# A nanobody against a RelE/ParE family toxin

The target, a type II toxin-antitoxin system toxin from an unclassified Novosphingobium: MPSFRITVAARYDLADIDDYSVERFGEEAAEAYARGLTEAFLFLTRYPLSGRLRPELPADTRCKTYRSHLIFYRFTDDTVFIQRILHHSQDAAAHLRP

The starting nanobody: QVQLVESGGGLVQPGGSLRLSCAASGFTVSKYALAWFRQAPGKEREGVSWLDAFVDFTTYVDSVKDRFTISRHNANNTVYLQMNMLKPEDTAIYYCAASNLKFPLPNPRRYQYWGQGTQVTVSS

The two are predicted to dock like this:
């Protein structure tokens, strides 16, 4: 059964998103955004190859959009690894290079 | 008032099992990020296992992966840690923690609510 795991770096990204969302838009909006991200992660467990392959990034990294953020992940051994969640204005290569 | 109370610790031989319980009052466990931390003598408190706020997505530190299982039972507002194949290095005080974050962090400073801890000793 495919599953997902969230890396430590991605957990800090999620915390930053949550802190910003709560401060700017309130707790209900932040909760709704987090639920949407969770649904996106679950979607990737069903369709792990649906994200756009980013050949300029290491380890077969794929990218899936959720609203104003990009979910960077890889898929191996029936597991989706959520590696980073970056605002679409951020430089992905700078945050994901080895 | 929010309260977390751990129980189920004790002395067990290597290879044995224990089930820790964390009874919550003053909040609903399904709405919070939940975690188990542990602190061995002379060491810093470290994360062991995490459960997110909405669904049963679980994460484990590598040293306990496939031996420990975190779970949530919403009907009795309780969080569990099933510990199997225990080793002497698992000896520690185990703490239940909860955070307003939707996805838990390993950093203990991001947890607002803590239990008093329960001792687990793995010794022959």
């Amino acid at each position: 059964m495919p599953s997902f795991r969230i890396t430590v770096a991605a957990r800090y990204d999620l915390a930053d998103i949550d802190d910003y969302s709560v401060e700017r838009f309130g707790e209900e909006a932040a909760e709704a955004y987090a639920r949407g991200l969770t649904e996106a992660f679950l979607f990737l467990t069903r369709y792990p190859l649906s994200g756009r392959l980013r050949p300029e990034l290491p380890a077969d990294t794929r990218c899936k959009t959720y609203r104003s953020h990009l979910i960077f992940y890889r898929f191996t051994d029936d597991t989706v690894f959520i590696q980073r969640i970056l605002h679409h204005s951020q430089d992905a290569a700078a945050h994901l290079r080895p | 008032q929010v309260q977390l109370v751990e129980s189920g610790g004790g002395l067990v031989q290597p290879g044995g099992s224990l089930r820790l319980s964390c009874a919550a009052s003053g909040f609903t466990v399904s709405k919070y990020a939940l975690a188990w931390f542990r602190q061995a003598p002379g060491k810093e408190r470290e994360g062991v296992s995490w459960l997110d706020a909405f669904v049963d997505f679980t994460t484990y530190v590598d040293s306990v992966k496939d031996r420990f299982t975190i779970s949530r039972h919403n009907a009795n507002n309780t969080v569990y840690l099933q510990m199997n194949m225990l080793k002497p290095e698992d000896t520690a005080i185990y703490y239940c923690a909860a955070s307003n974050l939707k996805f838990p962090l390993p950093n203990p400073r991001r947890y607002q609510y803590w239990g008093q801890g329960t001792q687990v000793t793995v010794s022959s």

The target's site has a hydrophobic patch (Phe4, Ile6, Leu14, Ala34, Phe41, Leu42), basic residues (Arg5, Arg11, Arg35) and acidic ones (Asp18, Asp19, Glu27, Glu31). The binder meets it mainly through its CDR2 and CDR3 loops. Numbering runs sequentially along each chain, without an antibody scheme.

All structures and binding outcomes here are computed, and none is measured. Each round makes swaps in the incumbent, the best binder so far.

## CDR2 and the tip of CDR3

Round 1 tries F54G, K102F and F103Y. Predicted affinity comes out about even with the incumbent's. The binder's Phe54 lies against the target's Glu31, Ala34 and Arg35, and its Lys102 pairs with Asp18 and Glu27; neither replacement keeps a steady contact. The binder docks differently, with Tyr103 in the hydrophobic patch and hydrogen-bonded to the target's Thr38, which may compensate. The starting design stays.

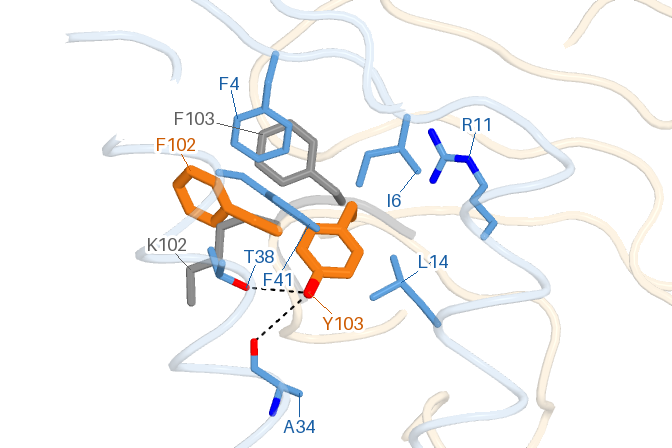
F103Y and K102F near the target's Phe4, Ile6, Thr38 and Phe41, with the old binder overlaid on the new pose, old side chains gray, new ones orange and target residues blue. Dashes in these pictures mark polar contacts in a single prediction; the description keeps to bonds found in a majority of the models.

Round 2 brings F54E, F57D and L101G, and the takeaway is that predicted binding holds roughly steady. The binder's Phe57 covers the target's Phe4 and Leu42, whereas Asp57, in a different pose, rests against Arg5. Glu54 and Gly101 make no lasting contact, although Leu101 had touched the target's Ala15. The contacts do not explain the tie, and nothing is kept.

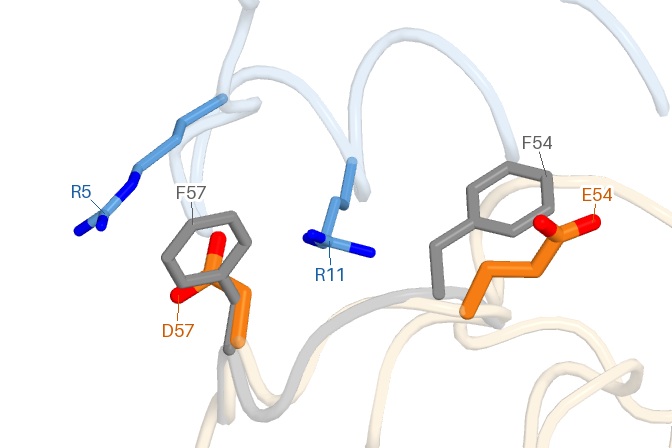
F57D and F54E with the target's Arg5 and Arg11, the old binder overlaid on the new pose.

The bottom line on round 3, K102Y with P104E, is poorer predicted binding. No reliable pose emerges. Tyrosine lacks the charge with which the binder's Lys102 holds the target's Asp18 and Glu27, while glutamate alters the spot where Pro104's backbone hydrogen-bonds to the target's Arg11. Either could be responsible.

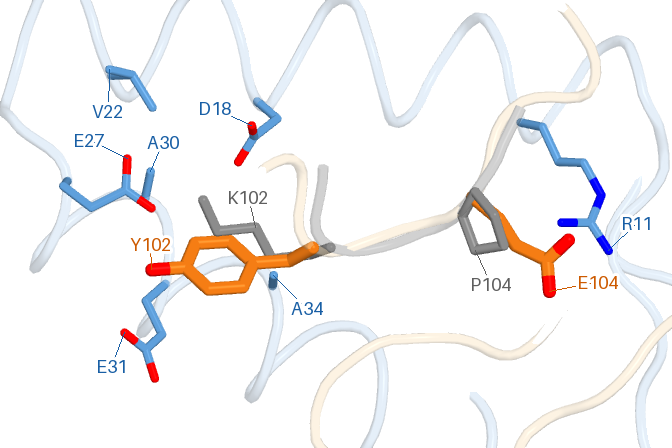
K102Y and P104E laid onto the earlier pose, near the target's Arg11, Asp18 and Glu27.

Round 4 combines F57Y, P104K and R110K, and its modelled affinity comes out behind. Again the pose is uncertain. The swaps affect the binder's cover over the target's Phe4 and Leu42, its backbone bond to Arg11, and its Arg110 salt bridge to Asp19. Long side chains of both charges have now accompanied a decline at binder position 104, hinting at limited room.

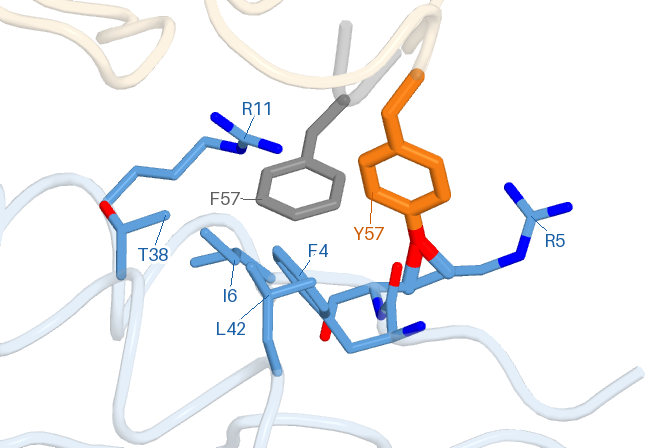
F57Y near the target's Phe4, Arg5 and Leu42.

Round 5 tries F57S, K102R and P104G. Here the takeaway is that predicted binding improves greatly. The binder's Arg102 keeps the salt bridges to the target's Asp18 and Glu27 and lies along Ala30, Glu31 and Ala34. Gly104 preserves the backbone bond to the target's Arg11, and Ser57 still touches Phe4, though not Leu42. The binder's Tyr32 gains a hydrogen bond to the target's Glu27, while its Leu105 leaves Ala15.

Arginine's broad charged tip may span the acids better, and glycine may let the loop settle, but no swap can take sole credit. All three enter the new incumbent.

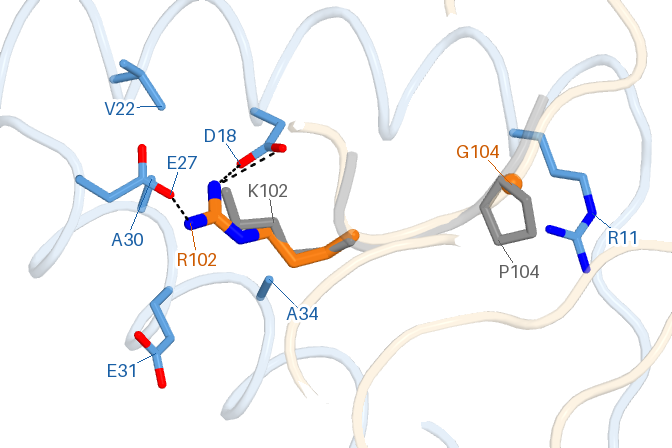
K102R and P104G with the target's Arg11, Asp18, Glu27 and Glu31.

## Around the target's Arg11 and Glu31

For round 6, D52T, F54Y and G104S, the bottom line is much poorer predicted binding. No dependable pose is found. The incumbent's Asp52 forms a salt bridge with the target's Arg11, which neutral threonine cannot do. Serine adds a side chain where Gly104 bonds to that same arginine, and tyrosine adds a hydroxyl to a ring lying against the target's helix.

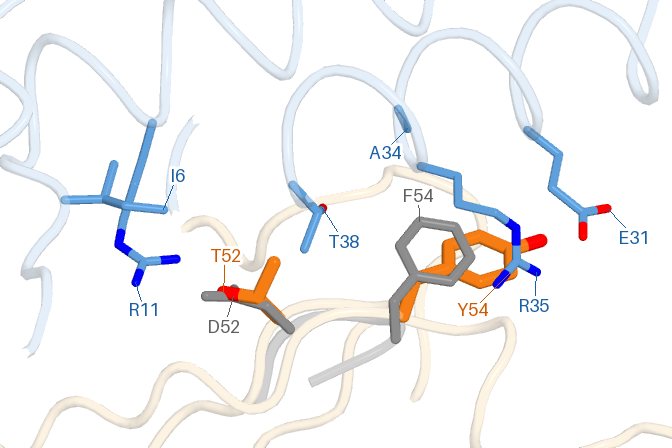
F54Y and D52T laid onto the earlier pose, near the target's Arg11, Ala34, Arg35 and Thr38.

Round 7 pairs D52N with S57N, and computed affinity falls far behind the incumbent's. The binder's Asn57 adds a hydrogen bond to the backbone of the target's Phe4, but Asn52 gives up Arg11 and only grazes Ile6. Gly104 also loses the target's Arg11, and Phe103 leaves Phe41. Asparagine is nearly aspartate's shape, so the missing charge is a plausible cause.

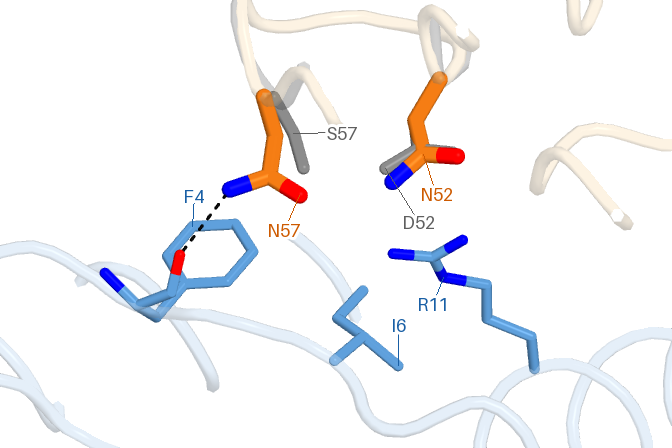
S57N and D52N with the target's Phe4, Ile6 and Arg11.

Round 8 tries K31R and T59L, and the takeaway is improved predicted binding. The binder's Arg31 keeps lysine's salt bridge to the target's Glu31, despite coming near the like-charged Arg35. Leu59 trades threonine's hydrogen bond to the target's Arg11 for packing against it; an arginine's stem offers useful nonpolar surface. The binder's Val55 gains the target's Phe4, and Leu105 regains Ala15. Closer packing may explain the gain, and both swaps join the incumbent.

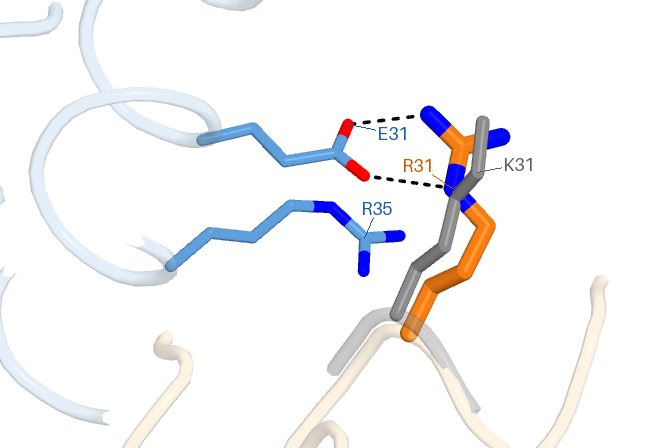
K31R with the target's Glu31 and Arg35.

The bottom line on round 9, F54P, S57E and N107R, is far poorer modelled binding. The binder's Glu57 trades packing on the target's Phe4 for a salt bridge to Arg5, and Arg107 pairs with Asp19 where asparagine only brushed Tyr12. But the pose shifts, Pro54 abandons the helix that phenylalanine covered, and Arg31 loses the target's Glu31. New salt bridges need not repay what they displace.

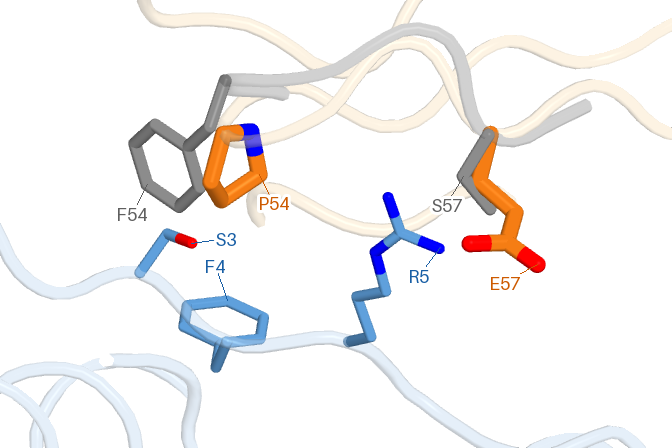
F54P and S57E near the target's Ser3, Phe4 and Arg5, the old binder overlaid on the new pose.

## CDR1, CDR3 and the acidic surface

Round 10 makes Y32N, N100K and G104Q, and expected affinity comes out far behind. There is no trustworthy pose to inspect. Asparagine may be too short to replace the binder's Tyr32 at the target's Glu27. Lys100 adds charge where Asn100 only skims Asp18 and Glu27, and glutamine puts bulk at Gly104, beside the target's Arg11.

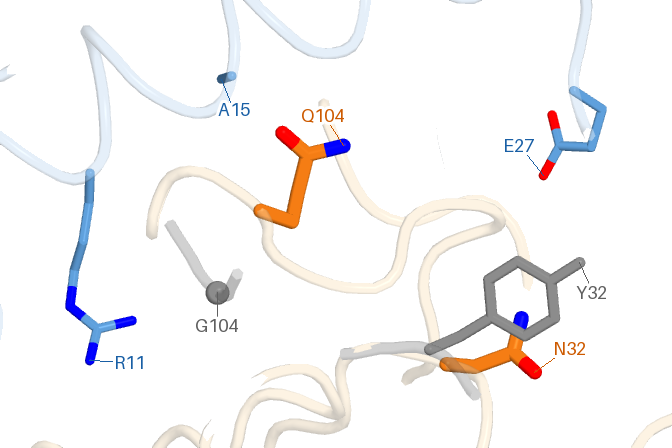
G104Q and Y32N laid onto the earlier pose, near the target's Arg11, Ala15 and Glu27.

With R31K, L59T and R102W in round 11, the takeaway is that predicted binding deteriorates sharply. The binder's Trp102 leaves the acids for the target's Thr38 and Leu42. Thr59 hydrogen-bonds to the target's Arg11 again, but Lys31 and Phe54 lose their hold around Glu31. This variant is the round 5 design plus R102W alone, which suggests that Arg102 helps fix the pose.

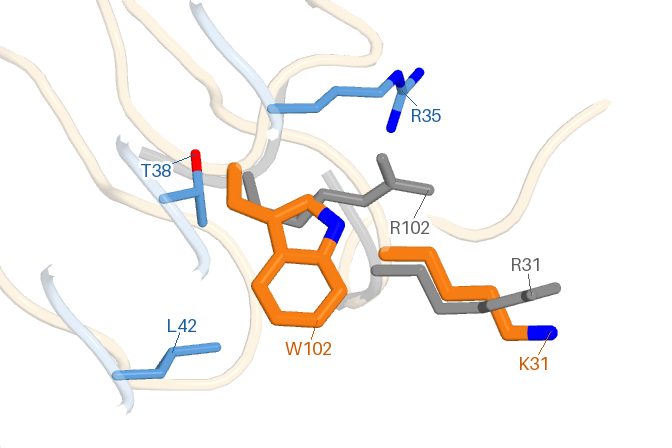
R102W and R31K near the target's Arg35, Thr38 and Leu42, the old binder overlaid on the new pose.

Round 12 tries F54R and R102E, and the bottom line is much weaker predicted binding. In a different pose, the binder's Glu102 sits on the target's Thr38, and Arg54 leaves its helical seat to brush Leu42. Repulsion is a likely cause, since the old pose would put glutamate by the target's Asp18 and Glu27, and arginine by Arg35.

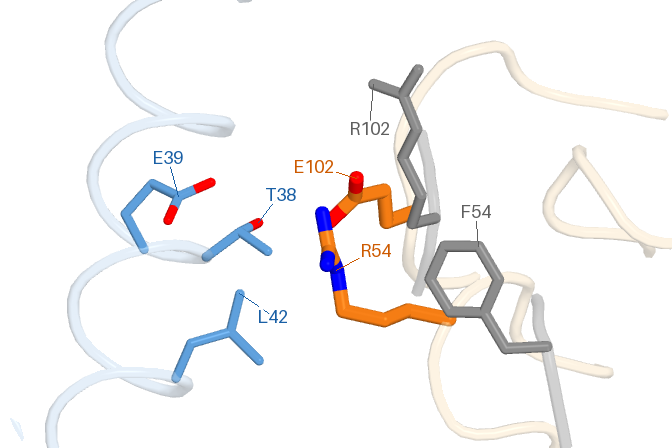
R102E and F54R near the target's Thr38, Glu39 and Leu42, the old binder overlaid on the new pose.

In round 13, Y32S with L59Y, computed affinity trails the incumbent's by a wide margin. The binder's Ser32 loses the bond to the target's Glu27. Tyr59 keeps leucine's packing on the target's Arg11, hydrogen-bonds to it and reaches Arg5. Yet the binder's Val55 and Ser57 leave the target's Phe4, and Phe54 leaves Thr38, so the larger ring may be nudging CDR2 away.

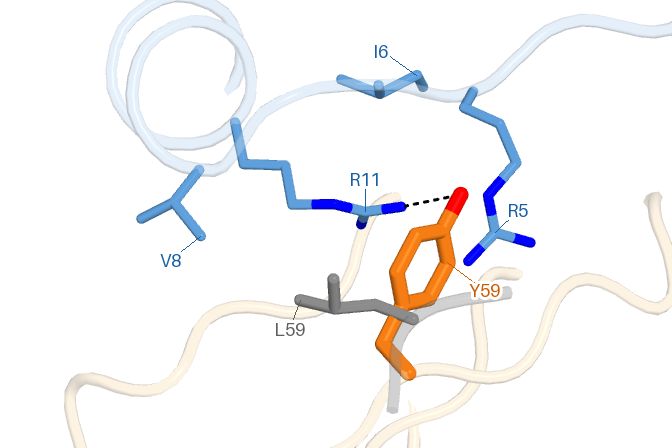
L59Y with the target's Arg5, Ile6, Val8 and Arg11.

Round 14 brings R31N and R102K, and the takeaway is a steep drop in predicted binding. The binder's Asn31 loses the target's Glu31, and Lys102 moves from Asp18 and Glu27 to Thr38. The pose shifts, with the binder's Leu101 taking over Phe54's contacts on the target's Ala34 and Arg35. Lysine reached the acids in the starting design, so its behavior apparently depends on its neighbors.

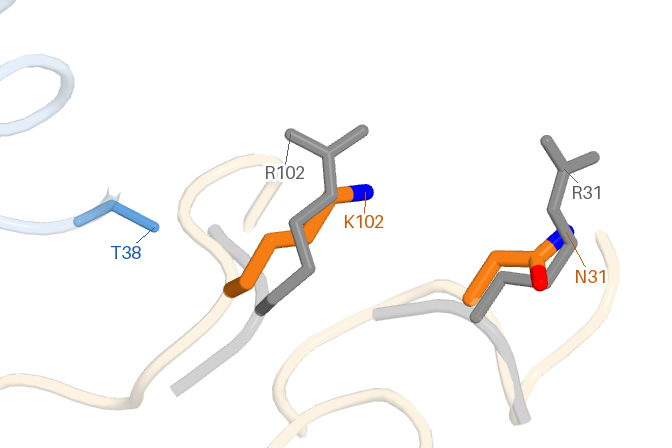
R102K and R31N with the target's Thr38, the old binder overlaid on the new pose.

## The hydrophobic patch and its rim

The bottom line on round 15, R31K, R102K and F103L, is far poorer expected binding. Both lysines keep their charge, yet in a different pose neither keeps its salt bridges. The binder's Leu103 touches the target's Phe4, Ile6 and Phe41 but misses Leu14 and Ala34, perhaps filling the patch less well than a ring.

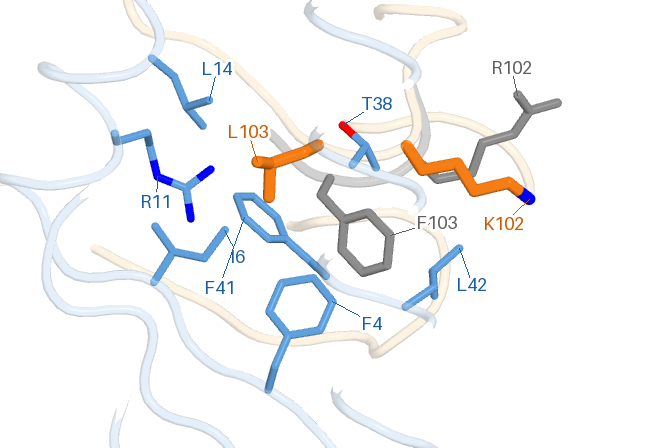
F103L and R102K near the target's Phe4, Ile6, Leu14 and Phe41, the old binder overlaid on the new pose.

Round 16 pairs R31K with L101A, and modelled affinity lands far behind. The binder's Lys31 only grazes the target's Glu31. Ala101 scarcely reaches the target's Asp18, where leucine covered both it and Ala15. The binder's Pro106 gains the target's Tyr12, but Phe103 loses Phe41, suggesting that trimming the rim loosens the center.

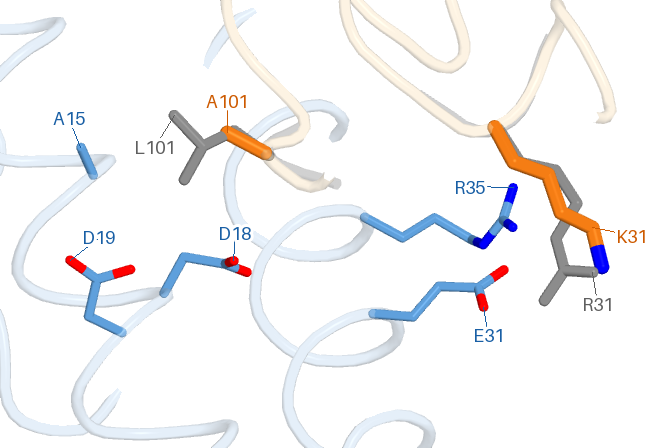
L101A and R31K with the target's Ala15, Asp18 and Glu31.

Round 17 tries D52Y, L101K and R110H, and the takeaway is that predicted binding worsens greatly. The binder's Tyr52 rests on the target's Ile6 instead of pairing with Arg11, and His110 loses the bridge to Asp19. Lys101 finds no steady partner despite the nearby acids. The pose shifts and Arg31 leaves the target's Glu31, plausibly because charged anchors on both sides are gone.

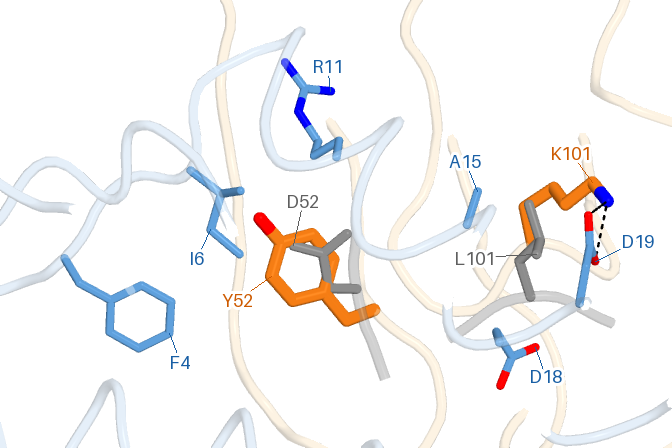
D52Y and L101K near the target's Ile6, Arg11, Ala15 and Asp18.

## What the target wants

The best design is the round 8 incumbent, carrying K31R, F57S, T59L, K102R and P104G. It has a confidently modelled interface and is predicted to bind far better than the start.

Its sequence: QVQLVESGGGLVQPGGSLRLSCAASGFTVSRYALAWFRQAPGKEREGVSWLDAFVDSTLYVDSVKDRFTISRHNANNTVYLQMNMLKPEDTAIYYCAASNLRFGLPNPRRYQYWGQGTQVTVSS

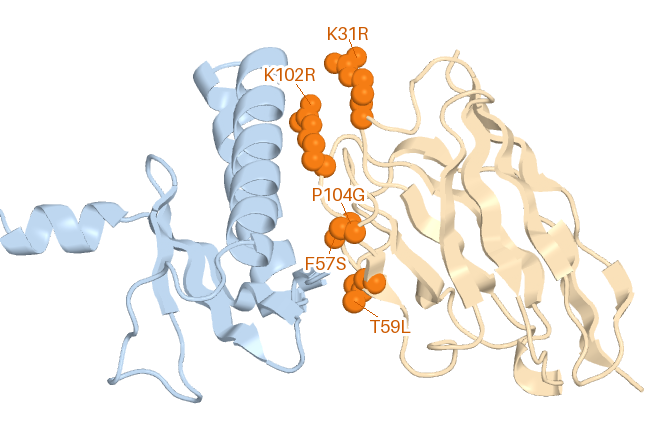
The final complex, with the target pale blue, the binder pale orange and side chains that differ from the start as orange spheres.

The predictions favor a hydrophobic center held by matched charges. The binder's Phe103 fills the patch at the target's Ile6, Leu14, Ala34 and Phe41, with Phe54 on the adjoining helix, Val55 and Ser57 at Phe4, and Leu101 and Leu105 over Ala15. The target's Arg11 is best met by acidic Asp52, nonpolar Leu59 and the backbone of Gly104. Its acids favor binder arginines, at 102 for Asp18 and Glu27, at 31 for Glu31 and at 110 for Asp19, with Tyr32 also bonding to Glu27.

The predictions discourage removing the charge at binder position 52, replacing Arg31 or Arg102 even with lysine, shortening Tyr32, and adding a side chain at Gly104. Because swaps came in groups, these preferences remain inferences, strongest where a pattern recurs. Throughout, a new contact is of little predicted value if it comes with the loss of the existing anchors.